Mutating a nanobody against a cytochrome b6-f iron-sulfur subunit

The target is the cytochrome b6-f complex iron-sulfur subunit from Erysipelotrichales.

Target sequence: MIKNRILATKELKLNCNQGKVIRYQGRLVAIYKDSQKRYFYFSPYCPHLKCVIEFNEKDQTWNCPCHGSIFDCYGHLVSGPSTKPLKRY

Starting nanobody, numbered sequentially along the chain: ELQLVESGGGLVQAGGSLTVSCAASGFTFSDYLMGWSRQAPGKERELVAGIFPGGVTFYADTVKGRFTISRDNAKNTLYLQMNSLKPEDTAMYYCARLIVDLSDSFVAVYWGQGTQVTVSG

Every structure and outcome here is a computer prediction, and nothing has been measured in a lab.

Q: The starting nanobody is our first template. Its Phe52, in CDR2, rests against the target's Tyr41 and Tyr89. What does Phe52Ile do?

A: Predicted binding is weaker, so Phe52 stays. The mutant cannot be placed reliably, but a flat ring may suit the two tyrosines better than a branched chain.

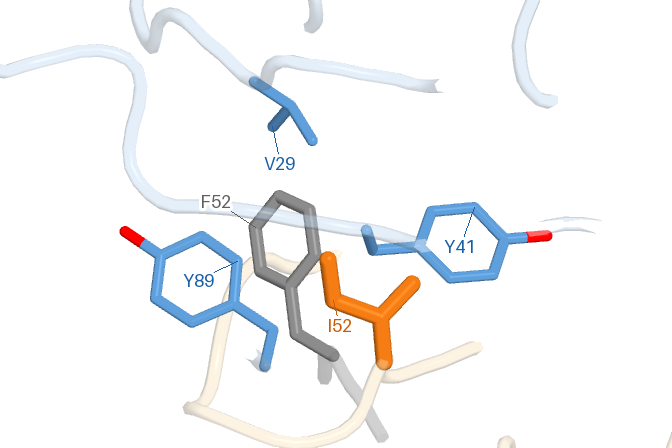
Phe52Ile, with the old side chain in gray, the new one in orange, and target Val29, Tyr41 and Tyr89 in blue. Only one of the repeated predictions is pictured each time, with dashes for its possible hydrogen bonds; a bond that most other predictions lack is treated as absent in the text.

Q: In CDR3, Asp101 only grazes the target's Leu12, Lys13 and Ile22. How does Asp101Tyr fare?

A: It is a poorer predicted binder and is set aside. No dependable model of the complex emerges to show why.

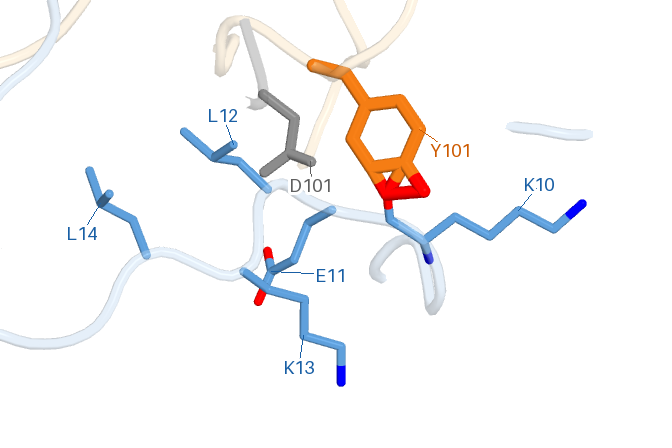
Asp101Tyr beside target residues Lys10 to Leu14.

Q: Val109, also in CDR3, brushes the target's Leu7 and Ala8. What about Val109Thr?

A: Predicted affinity is about the same, and the template stands. The nanobody shifts, leaving Thr109 without a consistent partner and bringing its framework Trp111 against target Arg5. Valine's light contacts seem dispensable.

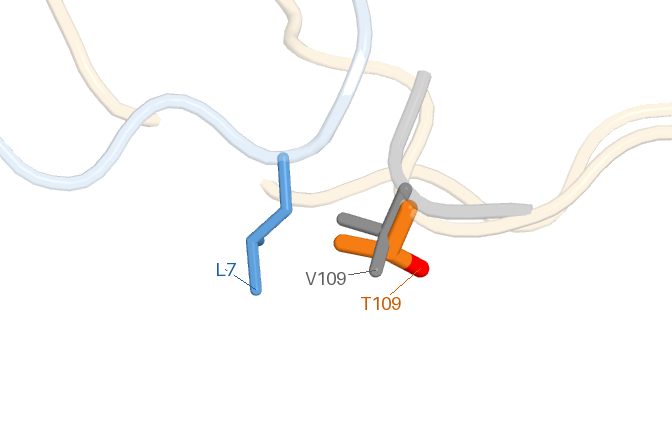
Val109Thr near target Leu7, with the old binder laid onto the new pose.

Q: Asp104 in CDR3 leans on the target's Arg23. What happens with Asp104Trp?

A: The predicted effect is negative, and Asp104 remains. The binding geometry is uncertain, though a small acidic residue plausibly suits this arginine-bearing strand better than a bulky ring.

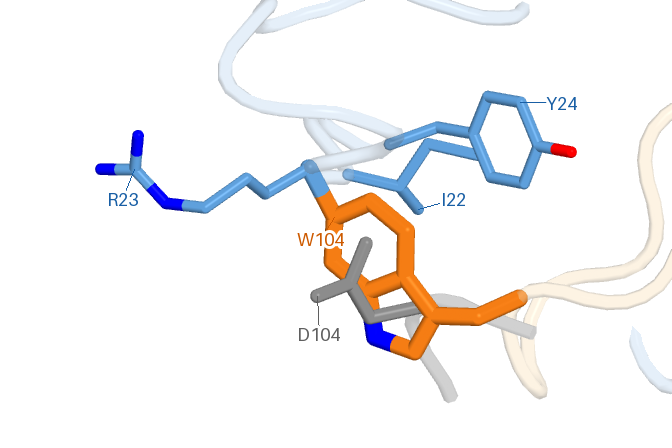
Asp104Trp with target Ile22, Arg23 and Tyr24.

Q: Pro53 in CDR2 makes only glancing contact with target Tyr41 and Tyr89. How does Pro53Ile compare?

A: The modelled interaction gets weaker, so the template keeps proline. There is no trustworthy pose to inspect, but proline may help by shaping the loop.

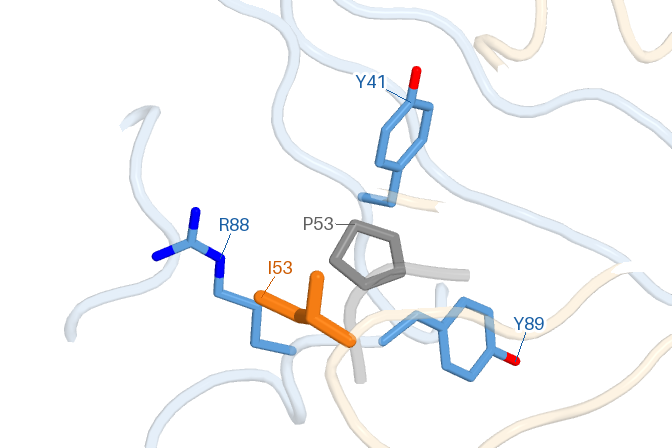
Pro53Ile with target Tyr41, Arg88 and Tyr89.

Q: Val56 in CDR2 sits against the target's Tyr89. What does Val56Pro change?

A: Predicted binding holds level, and valine stays. Proline meets Tyr89 too, suggesting that either compact nonpolar side chain can cover the ring.

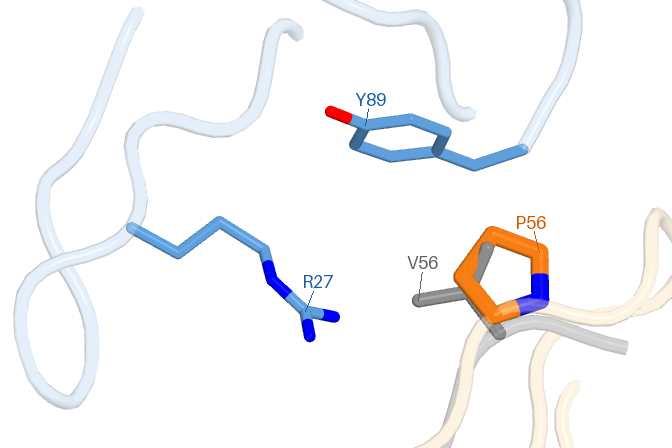
Val56Pro with target Arg27 and Tyr89.

Q: Ile99 in CDR3 contacts the target's Tyr39. What follows from Ile99Trp?

A: Predicted affinity hardly moves, and the mutation is not adopted. Tryptophan keeps Tyr39 and also reaches target Glu11, so there appears to be room for bulk but little reward for it.

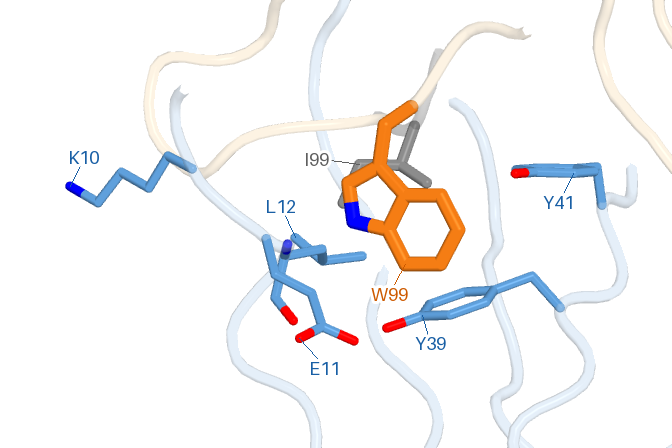
Ile99Trp among target residues including Glu11, Tyr39 and Tyr41.

Q: Next door, Val100 nestles against target Ile22, Tyr24 and Tyr41. How does Val100Pro do?

A: Predicted binding is stronger, and this design becomes the template. Pro100 lies against target Ile31 and Tyr39, while binder Ser105 gains target Tyr24 and binder Leu102 leaves target Leu14. Proline's ring restricts the backbone, which may hold CDR3 in a shape that fits these hydrophobic strand residues.

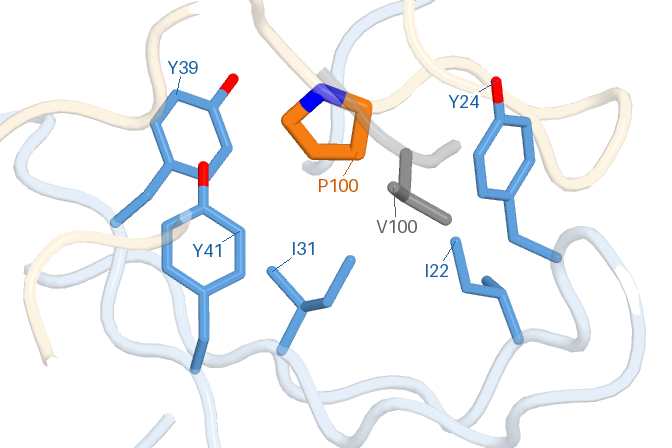
Val100Pro with target Ile22, Tyr24, Ile31, Tyr39 and Tyr41.

Q: With Pro100 now touching target Ile31 and Tyr39, what does Pro100Trp do?

A: Predicted affinity falls, so proline stays. Tryptophan spreads over target Ile22, Tyr24, Val29 and Ile31, but binder Ser105 loses Tyr24, and binder Glu1 loses a salt bridge to target Lys3. Loop shape probably matters more here than hydrophobic area.

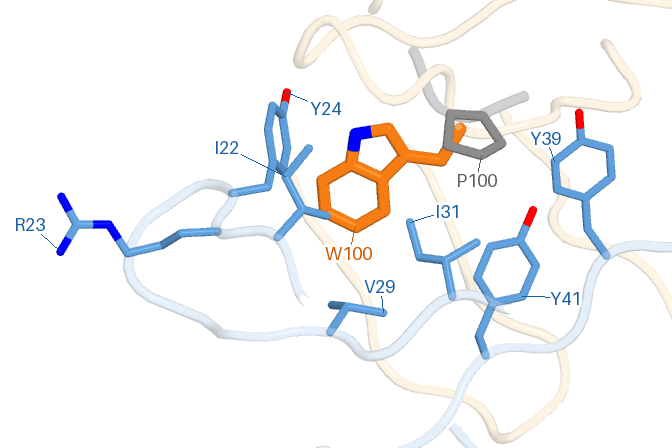
Pro100Trp among target residues including Ile22, Tyr24, Val29, Ile31 and Tyr39.

Q: In this template, Val109 skims the target's Arg5, Ile6 and Leu7. What about Val109Ala?

A: This design is a better predicted binder and takes over as the template. Ala109 forms a backbone-to-backbone hydrogen bond with target Ile6, and binder Tyr59 gains a backbone hydrogen bond to target Gln25, although the Glu1 salt bridge goes. A smaller side chain may let the chains settle closer.

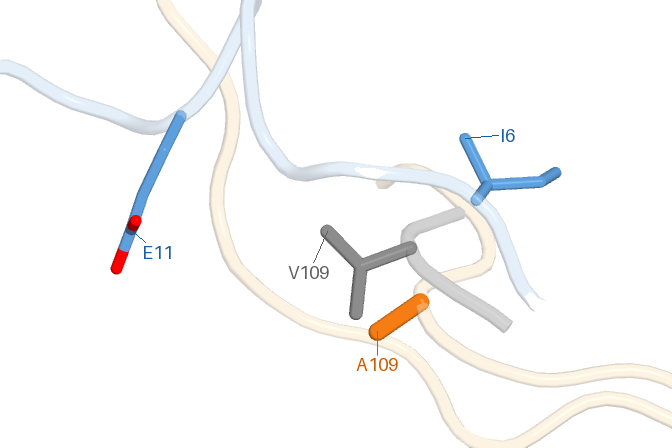
Val109Ala with target Ile6 and Glu11.

Q: Back in CDR2, Val56 still rests on target Tyr89. What is the effect of Val56Gly?

A: The modelled interaction weakens, and valine is retained. Glycine scarcely reaches Tyr89, and binder Asp101 and Leu102 lose their packing against target Lys10 and Leu12, respectively. Since proline is tolerated, position 56 seems to need some nonpolar bulk.

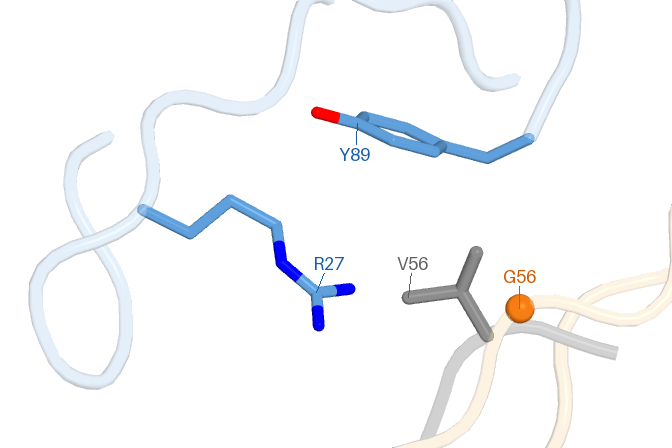
Val56Gly with target Arg27 and Tyr89.

Q: Leu98 in CDR3 is just within reach of target Tyr41. How does Leu98Ile fare?

A: The predicted effect is neutral, leaving the template unchanged. Isoleucine is equally peripheral. Binder Phe106 picks up target Ile22 and Ile31, while binder Leu102 loses target Glu11 and Ala109 loses its bond to target Ile6. These changes may cancel out.

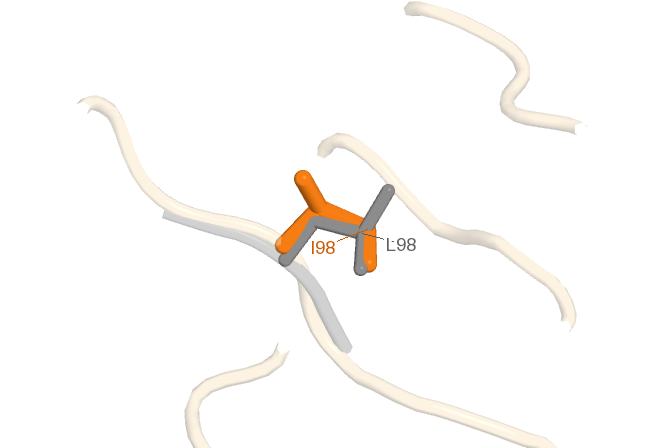
Leu98Ile, with no target residue close enough to draw.

Q: Ala108 in CDR3 has no lasting contact with the target. What happens with Ala108Tyr?

A: Predicted binding is weaker, and the design is dropped. Tyrosine merely grazes target Arg5. Binder Leu33 and Phe52 gain target Tyr24 and binder Phe58 gains target Gln25, but Tyr59 loses its bond to Gln25, and Pro100 loses both packing and a backbone bond with target Leu12. The added bulk seems to disturb contacts elsewhere.

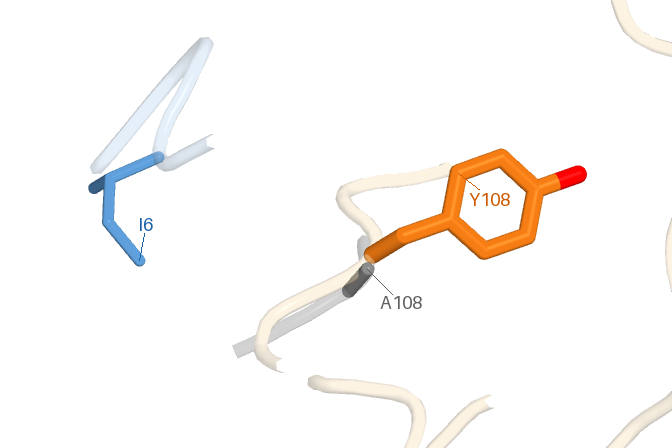
Ala108Tyr near target Ile6.

Q: What does Ala108Leu do at the same unengaged position?

A: Predicted affinity drops, so alanine stays. Leu108 makes a backbone hydrogen bond with target Leu7, but the nanobody moves. Its Pro100 trades target Leu12 for Tyr24, its Ile99 leaves target Glu11, and the Tyr59 bond breaks. The new contacts apparently do not repay these losses.

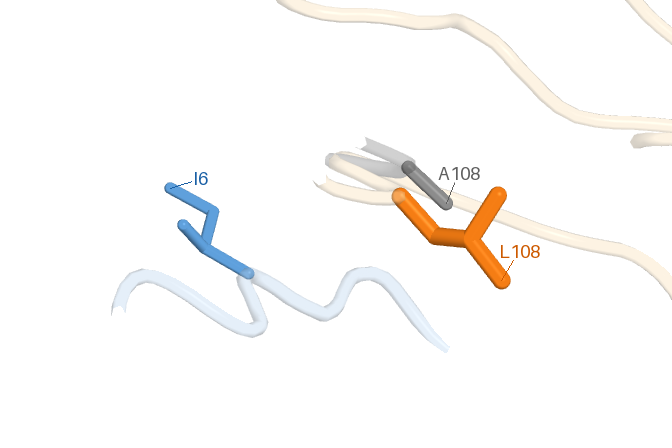
Ala108Leu near target Ile6.

Q: And Ala108Ile, which replaces that alanine with a side chain branched closer to the backbone?

A: It is a poorer predicted binder and is not kept. Isoleucine only brushes target Ile6, and the pose shifts. Binder Tyr59 and Ile99 suffer the same losses, and Pro100 loses its backbone bond to target Leu12. All three replacements suggest that this arrangement needs a small residue at 108.

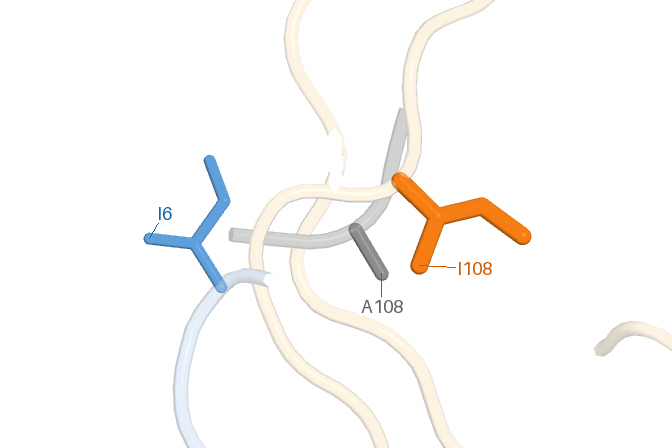
Ala108Ile near target Ile6.

Q: Phe58 in CDR2 lies against the target's Tyr24. How does Phe58Thr compare?

A: The modelled interaction gets much weaker, and Phe58 remains. Threonine still touches Tyr24 and even hydrogen bonds to target Gln25, while binder Leu47 and Phe106 add packing. However, Pro100 and Leu102 lose their backbone bonds to target Leu12 and Lys10. The aromatic ring may seat the nanobody so that CDR3 can make those bonds.

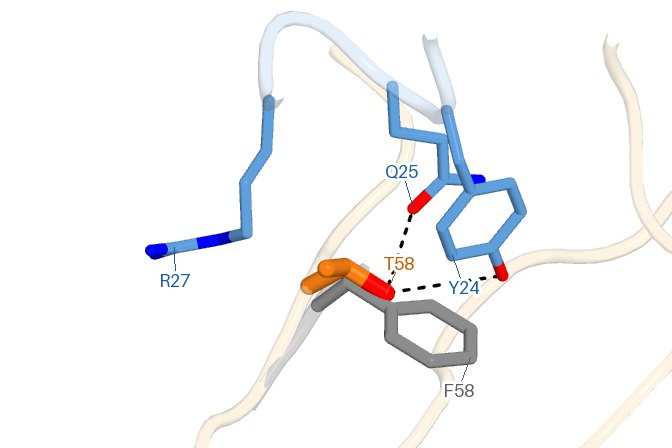
Phe58Thr with target Tyr24, Gln25 and Arg27.

Q: Pro100 bonds through its backbone to target Leu12 and fits against Leu12, Ile31 and Tyr39. What about Pro100Thr?

A: Predicted affinity falls sharply, so the template keeps proline. No reliable complex is found. Threonine is more polar and less constrained, so it probably suits neither the hydrophobic patch nor the loop's shape.

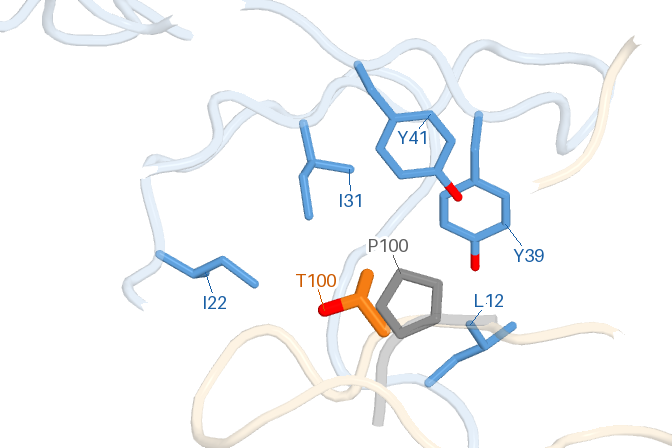
Pro100Thr with target Leu12, Ile22, Ile31, Tyr39 and Tyr41.

Q: Leu102 in CDR3 lies along target Lys10, Glu11, Leu12 and Lys13, with a backbone hydrogen bond to Lys10. What does Leu102Ala do?

A: Predicted affinity rises, and the mutation joins the template. Alanine keeps the backbone bond but gives up the packing. Binder Asp101 also leaves Lys10, and Ala109 loses its bond to target Ile6. These losses do not explain the gain, though leucine may be an awkward fit for such a charged stretch.

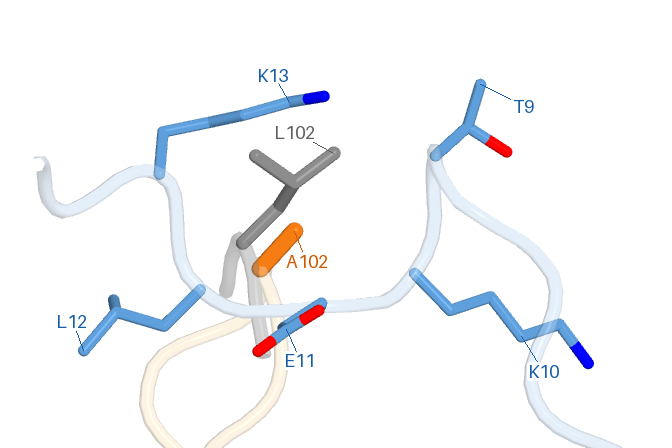
Leu102Ala beside target residues Thr9 to Lys13.

The best design overall combines Val100Pro, Val109Ala and Leu102Ala. It is a far better predicted binder than the start, and its interface is modelled with moderate confidence.

Final sequence: ELQLVESGGGLVQAGGSLTVSCAASGFTFSDYLMGWSRQAPGKERELVAGIFPGGVTFYADTVKGRFTISRDNAKNTLYLQMNSLKPEDTAMYYCARLIPDASDSFVAAYWGQGTQVTVSG

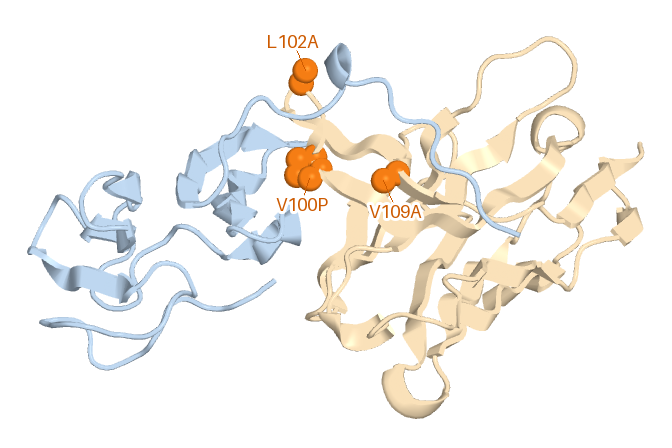
The final complex, with the target in pale blue, the binder in pale orange, and Pro100, Ala102 and Ala109 as orange spheres.

So what does this target want from a binder? In CDR3, the predictions favor proline at 100, set against target Leu12, Ile31, Tyr39 and Tyr41, with backbone hydrogen bonds from binder positions 100 and 102 to target Leu12 and Lys10. They prefer alanine at 102, 108 and 109, while 99 accepts isoleucine or tryptophan. Aspartate is favored over tryptophan at 104, where it ends up in a salt bridge with target Lys20.

In CDR2, they favor rings against the target's tyrosines: Phe52 on Tyr41 and Tyr89, and Phe58 on Tyr24. They also prefer proline at 53 and a compact nonpolar residue at 56 to cover target Tyr89.

The changes to avoid, by these predictions, are threonine at 58 or 100 above all, then large aromatics at 100, 101 or 104, extra bulk at 108, isoleucine at 52 or 53, and glycine at 56. Here, a new local contact is a poor guide to predicted affinity when the rest of the interface has to rearrange around it.